# Substitution by substitution: a minibinder for NEURL4

The target was human Neuralized-like protein 4 (NEURL4).

Target sequence: TLEFLENHGKNILLSNGNRTATRVASYNQGIVVINQPLVPQLLVQVRIDFLNRQWTSSLVLGVITCAPERLNFPASACALKRAAWLLRGRGVFHNGLKICEKFGPNLDTCPEGTILGLRLDSSGGLHLHVNGVDQGVAVPDVPQPCHALVDLYGQCEQVTIVNP

Starting minibinder: SDALRLFFEARRIIEEGGDPEEALKKAKEAFELFIKEGNLEFAAFTAVVIVELLKKLGKDPEEIKKWIEIAIELAEKAGNKLFVRIARKLEKE

The predicted pose of the binder on its target:
């Protein structure tokens, strides 16, 4: 089954059979990774369970293309300088550099209860889903294997994997 | 949940350098609600936070030991091996 990997940001507490991640301190150190690589038939879905509206920025969602089990995570996903393709706010980032100014909805405004999904299409395109609705291709050709990543940043204090 | 909101309120007081007695009060309230909800993993982790606050406040070592034992017992009941390791580390400190 899908679970968050035990290698994660130091402010993360895993619970619910490692399907729920909670950032229990500060505003950062909240990177979690899904334990299985994305394949075209797999839509990884996480629900935003708990937000703290005091912060202006919220979660970062994306993929990493290197082996995650022993990776040393930085304080935030946007500091990843290699093997990372990230959605932040409305932007798309590759290895810390913005490559698209505006894609899909603004992640900083997603309310509690929002279900965010990631999948690869048959061409290696990375799709974002919001509440079941495909937002299109964020990244046209992601190297495989890759793993879904969530950074419980700022506003975002808890997410849960909602895949069966 | 109300338990999580109280827990995060206590954490914010700690992080902002606020009154640790107020943080302790909120953490104990969160603990009771986590118990009521059956959320043993978060009850155990909240007990860990309570231990840290009691140590910071210079409270009775016997009270601190009691809360460490509570954290361990709850983590074991939850079946979370990682939380058991975290809680038992408190005994060694």
């Amino acid at each position: 089954t899908l679970e968050f990997l035990e290698n994660h940001g130091k402010n993360i507490l895993l619970s619910n059979g490692n399907r729920t991640a909670t950032r229990v301190a500060s505003y950062n150190q909240g990177i979690v990774v899904i334990n299985q690589p994305l394949v075209p038939q797999l839509l990884v879905q996480v629900r935003i369970d708990f937000l703290n509206r005091q912060w202006t920025s919220s979660l970062v969602l994306g993929v990493i293309t290197c082996a995650p089990e022993r990776l040393n995570f930085p304080a935030s996903a946007c500091a990843l300088k290699r093997a990372a393709w990230l959605l932040r706010g409305r932007g798309v980032f590759h290895n810390g550099l913005k490559i698209c100014e505006k894609f899909g909805p603004n992640l900083d405004t997603c309310p509690e209860g929002t279900i965010l999904g990631l999948r690869l299409d048959s061409s290696g395109g990375l799709h974002l889903h919001v509440n079941g609705v495909d937002q299109g291709v964020a990244v046209p050709d992601v190297p495989q294997p890759c793993h879904a990543l969530v950074d419980l940043y700022g506003q975002c204090e808890q997410v849960t994997i909602v895949n069966p | 949940s109300d338990a999580l909101r109280l827990f995060f309120e206590a954490r914010r007081i700690i992080e902002e350098g606020g009154d640790p007695e107020e943080a302790l009060k909120k953490a104990k309230e969160a603990f009771e609600l986590f118990i009521k909800e059956g959320n043993l993993e978060f009850a155990a982790f909240t007990a860990v936070v309570i231990v840290e606050l009691l140590k910071k406040l210079g409270k009775d070592p016997e009270e601190i030991k009691k809360w460490i034992e509570i954290a361990i017992e709850l983590a074991e009941k939850a079946g979370n091996k990682l939380f058991v390791r975290i809680a038992r580390k408190l005994e060694k400190e």

All structures and binding effects here were predicted rather than measured, and may be mistaken.

## Arg11→Gln and Phe83→Leu

The first variant changed Arg11 in the binder's helix 1 and Phe83 in helix 5. Neither had assignable contacts, because the starting design had no reliable placement on the target. By the score, the variant was just as poor. It also failed to settle into a position, and both substitutions were dropped.

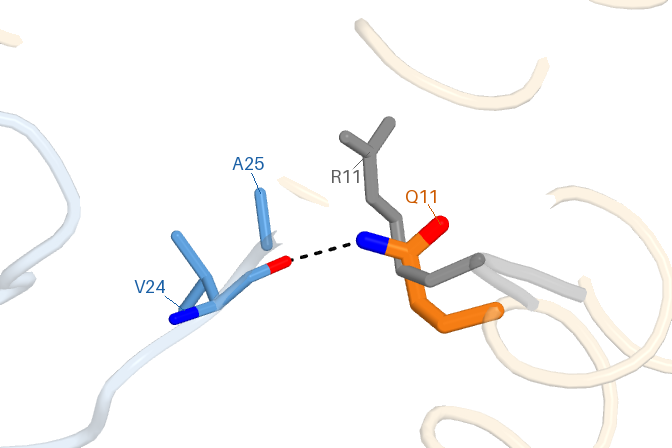
Arg11→Gln, with the old side chain in gray, the new one in orange, and target residues Val24 and Ala25 in blue. The close-ups each come from a single predicted structure, whose polar contacts are dashed; the description keeps to bonds found in a majority of the models.

## Val49→Leu and Phe83→Leu

Phe83→Leu was next paired with Val49→Leu in helix 3, again with no earlier contacts to go on. The modelled interface improved, making this the best design so far. Leu83 grazed the target's Leu13, while Leu49 had no consistent target partner. Since Leu83 had not rescued the previous variant, the gain may have required Leu49, an intact Arg11, or both.

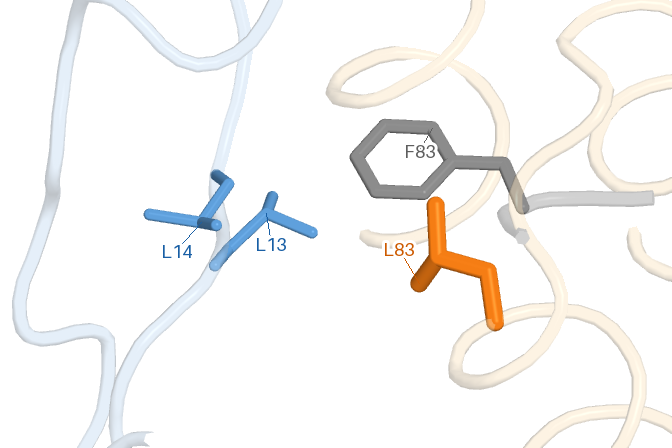
Phe83→Leu beside target residues Leu13 and Leu14.

## Arg5→Tyr

Arg5, in binder helix 1, made no lasting contact with the target. Replacing it with tyrosine was predicted to destabilize the complex. The binder's placement became uncertain, which the contacts did not explain, and arginine stayed.

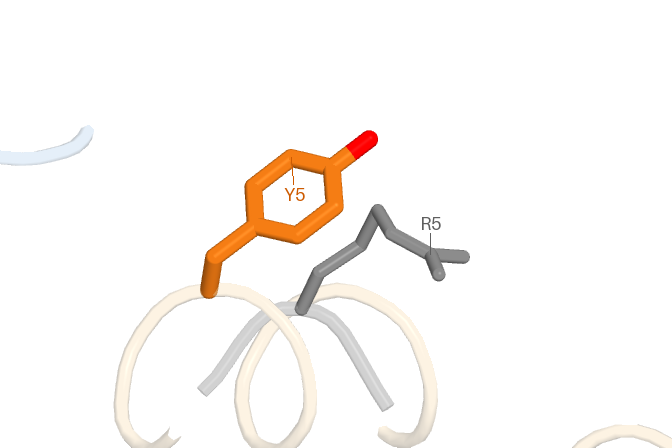
Arg5→Tyr, with no target residue near enough to be drawn.

## Arg12→Tyr and Leu49→Val

The binder's Arg12, in helix 1, formed a salt bridge with the target's Glu157, whereas Leu49 had no regular partner. Changing them to tyrosine and valine gave a variant inferior by the score, with no dependable binding position. Neutral tyrosine cannot form a salt bridge, which offered a likely reason, although the reversion at position 49 could also have contributed.

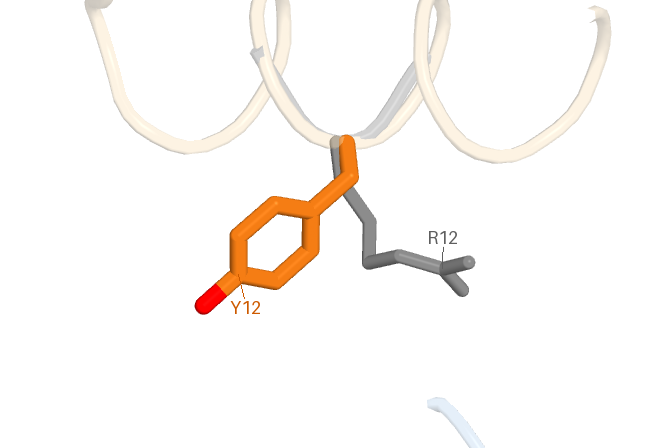
Arg12→Tyr, with the old binder laid onto the new pose and no target residue close enough to show.

## Arg5→Lys, Arg12→Lys and Leu49→Val

Here two binder arginines became lysines, and Leu49 became valine. Of the three, only Arg12 had steadily engaged the target, at Glu157. The modelled interface deteriorated, and the binder could no longer be placed reliably. Conserving charge was therefore insufficient in this combination; arginine's broader hydrogen-bonding group or the leucine may have mattered.

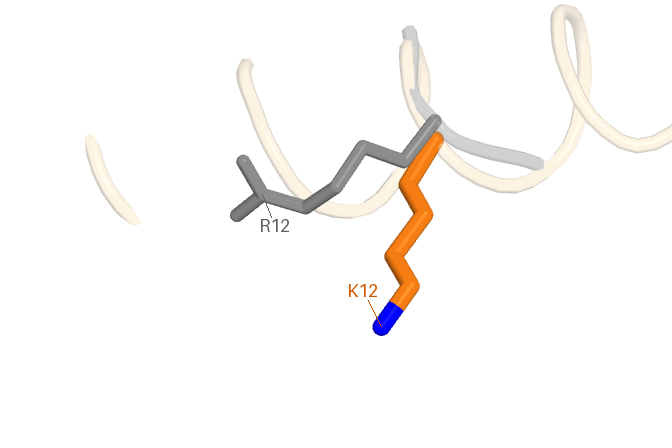
Arg12→Lys, with the old binder overlaid on the new pose and no target residue within drawing distance.

## Leu4→Phe and Arg85→Asp

Leu4, in binder helix 1, rested against the target's Phe50, while Arg85 in helix 5 had no persistent contact. Substituting phenylalanine and aspartate was predicted to stabilize the complex greatly, and this became the best design so far.

Phe4 reached both Phe50 and Gln158 of the target; Asp85 found no partner there. The binder's Arg11 gained a hydrogen bond to the target's Arg23 backbone, packing with its Val24 and a salt bridge with its Glu157. Meanwhile, binder Phe7 left target Val24, and binder Glu15 lost a hydrogen bond to the target's Ser26 backbone. The larger ring plausibly seated helix 1 better, though its effect was not separated from the charge reversal.

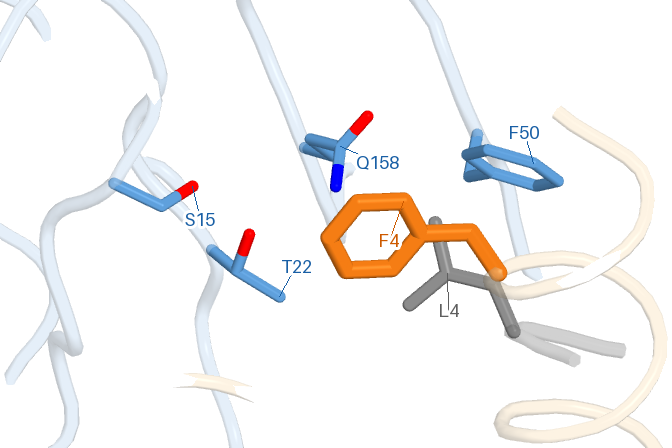
Leu4→Phe among target residues Ser15, Thr22, Phe50 and Gln158.

## Phe4→Tyr, Leu49→Val and Asp85→Arg

This variant added a hydroxyl to Phe4, the ring lying against target Phe50 and Gln158, and reverted two binder residues without steady contacts. It was inferior by the score. Tyr4 kept both partners and even hydrogen-bonded to the target's Ser15. That bond may not have repaid the cost of stripping water from the hydroxyl, or the reversions may have been responsible.

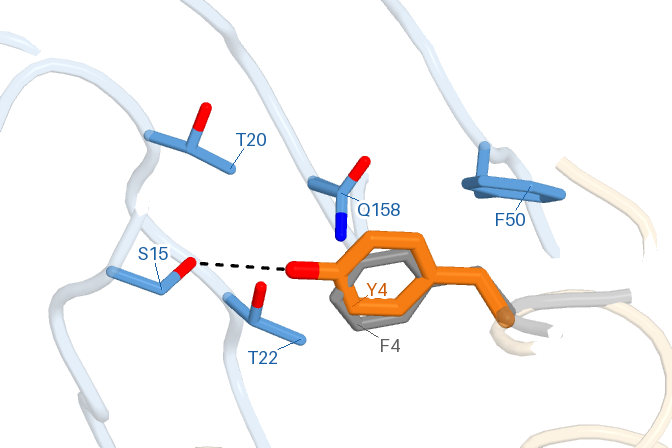
Phe4→Tyr with target residues Ser15, Thr20, Thr22, Phe50 and Gln158.

## Arg11→Lys, Arg12→Lys, Phe45→Ile and Asn80→Tyr

Both binder arginines paired with target Glu157, with Arg11 also engaging the target's Arg23 and Val24, and Arg12 its Asn52. Phe45 in binder helix 3 covered target Leu13 and Val24, and the binder's loop residue Asn80 brushed that same leucine.

With all four replaced, the modelled interface deteriorated sharply, leaving no credible placement. Shortening the charged side chains while removing an aromatic ring probably weakened polar and hydrophobic contacts together, but no single substitution could be blamed.

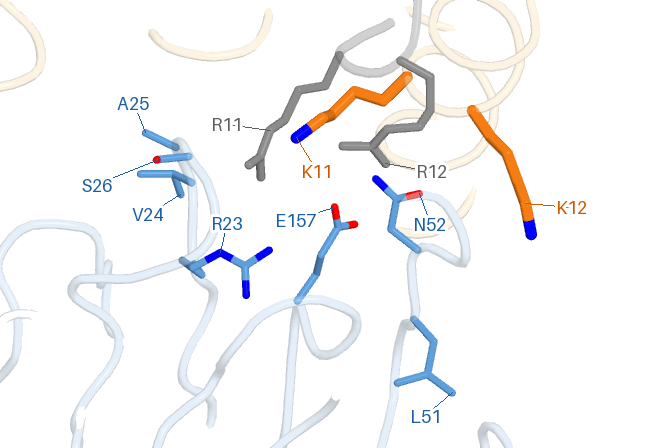
Arg11→Lys and Arg12→Lys near target residues including Arg23, Val24, Asn52 and Glu157.

## Phe4→Leu, Leu49→Tyr and Asp85→Arg

Among these three binder residues, only Phe4 consistently touched the target, at Phe50 and Gln158. The substitutions were predicted to destabilize the complex severely, and no clear binding position remained. They undid the earlier beneficial pair, a likely source of the loss, and the bulky Tyr49 may also have strained the binder's own packing.

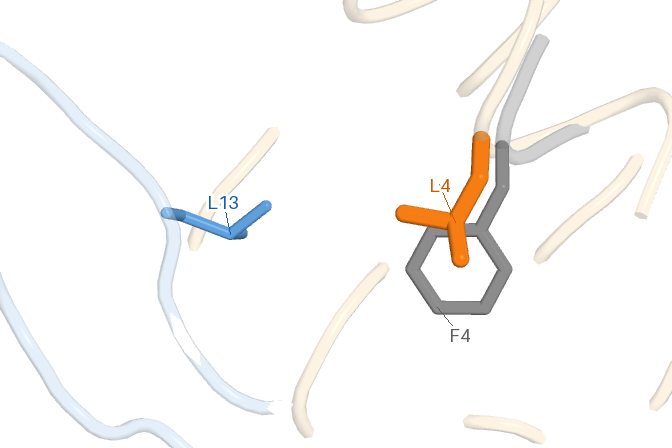
Phe4→Leu and target residue Leu13, with the old binder superimposed on the new pose.

## Ser1→Trp, Phe4→His, Arg5→Tyr and Arg11→Trp

The binder's Ser1 and Arg5 skimmed target Phe50, Phe4 lay against it and target Gln158, and Arg11 held the target's Arg23, Val24 and Glu157. The variant replacing all four was far inferior by the score, and its position was unresolved. Histidine is more polar than phenylalanine, and tryptophan lacks arginine's charge, so two anchors may have been lost at once.

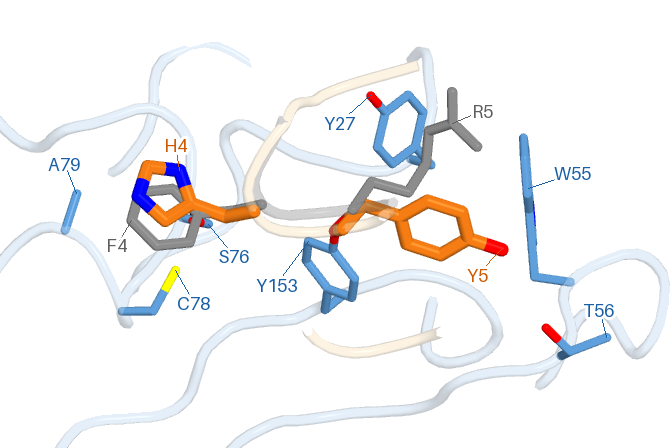
Phe4→His and Arg5→Tyr, with the old binder laid onto the new pose and target residues including Tyr27, Trp55 and Tyr153.

## Arg5→Tyr, Leu49→Val, Leu82→Trp, Asp85→Glu and Ile86→Leu

Binder Arg5 lightly touched target Phe50, while Leu49 and the three helix 5 residues had no sustained target contacts. With these five substitutions the modelled interface improved, and all were carried into the best design so far.

Trp82 now leaned on the target's Leu13, Tyr5 still only skimmed the target's Phe50, and the others remained unengaged. Tryptophan's large ring may have extended the hydrophobic interface, though it was never tested alone. Tyr5 and Val49 had both appeared in losing variants, suggesting that their effects depended on context or were outweighed here.

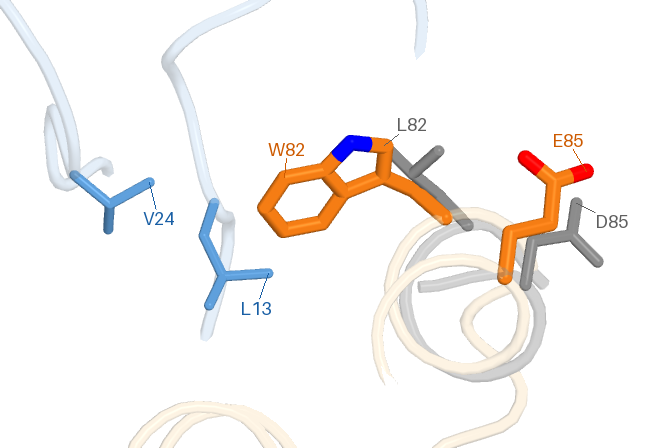
Leu82→Trp and Asp85→Glu with target residues Leu13 and Val24.

## Arg11→Lys and Arg12→His

Both binder arginines formed salt bridges with target Glu157. Arg11 also contacted the target's Val24 and Ala25 and hydrogen-bonded to its Arg23 backbone, despite that residue's nearby positive charge; Arg12 lay against target Asn52. The substitutions were predicted to destabilize the complex.

Lys11 kept the salt bridge and Val24 contact but lost the backbone bond and Ala25. His12 still touched Asn52 and met Glu157 through packing and a hydrogen bond instead of a salt bridge. Elsewhere, binder Tyr5 and Phe8 gained packing with target Phe50 and Gln158, respectively, but binder Glu41 left target Ser15, and binder Glu15 approached the like-charged Glu157. Arginine's combination of reach, charge and hydrogen bonding apparently suited this site better.

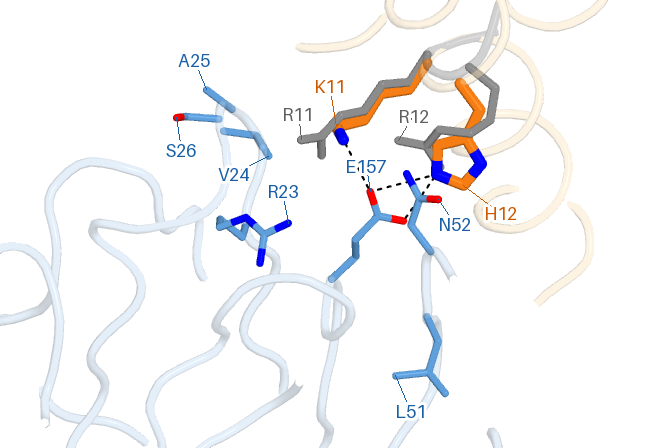
Arg11→Lys and Arg12→His near target residues including Arg23, Val24, Ala25, Asn52 and Glu157.

## Tyr5→Arg, Glu16→Arg and Leu83→Ile

In the binder, Tyr5 grazed target Phe50, Glu16 in helix 1 had no regular partner, and Leu83 sat against target Leu13. This variant proved inferior by the score. Contacts at all three positions were unchanged, but binder Glu15 again came near target Glu157. Repulsion between those acids was a possible, unproven cause.

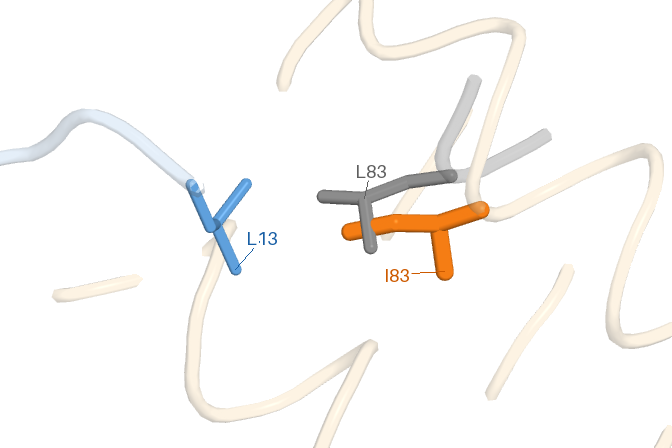
Leu83→Ile beside target residue Leu13.

## Asn39→Leu

Asn39, in a binder loop, made only glancing contact with the target's Ser15. When it became leucine, the modelled interface deteriorated greatly.

Leu39 had no stable target contact, and the binder's Glu41, Phe42 and Phe45 lost their packing with target Ser15, Val24 and Leu13, respectively. New contacts from binder Phe7, Arg11 and Glu15 to the target's Val24–Ser26 loop did not compensate. Asparagine often supports turns, so it may have helped position helix 3.

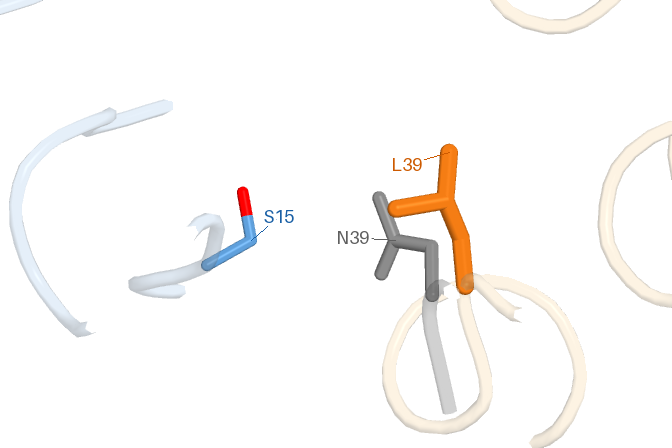
Asn39→Leu beside target residue Ser15.

## What NEURL4 wants from a binder

The best design overall was the variant that introduced Trp82. It differed from the start by Leu4→Phe, Arg5→Tyr, Leu82→Trp, Phe83→Leu, Arg85→Glu and Ile86→Leu, and was far superior by the score, with a confidently predicted interface.

Final minibinder: SDAFYLFFEARRIIEEGGDPEEALKKAKEAFELFIKEGNLEFAAFTAVVIVELLKKLGKDPEEIKKWIEIAIELAEKAGNKWLVELARKLEKE

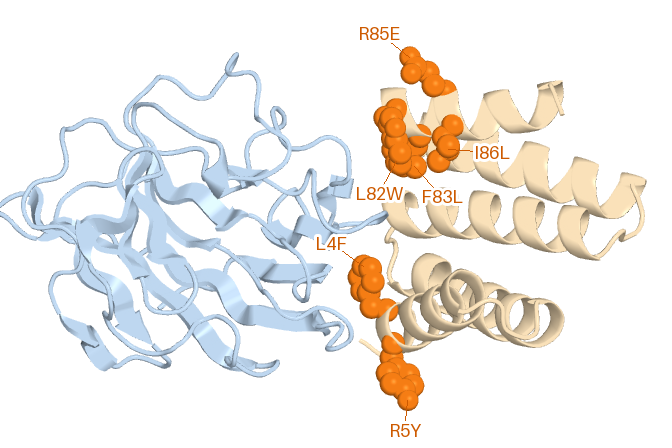
The final complex, with the target in pale blue, the binder in pale orange, and side chains differing from the start as orange spheres.

In helix 1, the predictions favored phenylalanines at binder positions 4 and 8 against the target surface around Phe50. They also favored arginines at 11 and 12, both pairing with target Glu157, with Arg11 reaching the target's Arg23 backbone. In helix 3, the binder's Phe42 and Phe45 covered target Leu13 and Val24, while its Glu41 lay against target Leu13 and Ser15. The binder's hydrophobic Trp82 and Leu83 completed the cluster around Leu13.

The predictions disfavored leucine in place of binder Asn39, although that residue scarcely met the target. Variants replacing either interface arginine, or putting tyrosine, leucine or histidine in place of Phe4, also fared worse, though each carried several substitutions. So did those bringing binder Glu15 near target Glu157, where the predictions favored positively charged partners.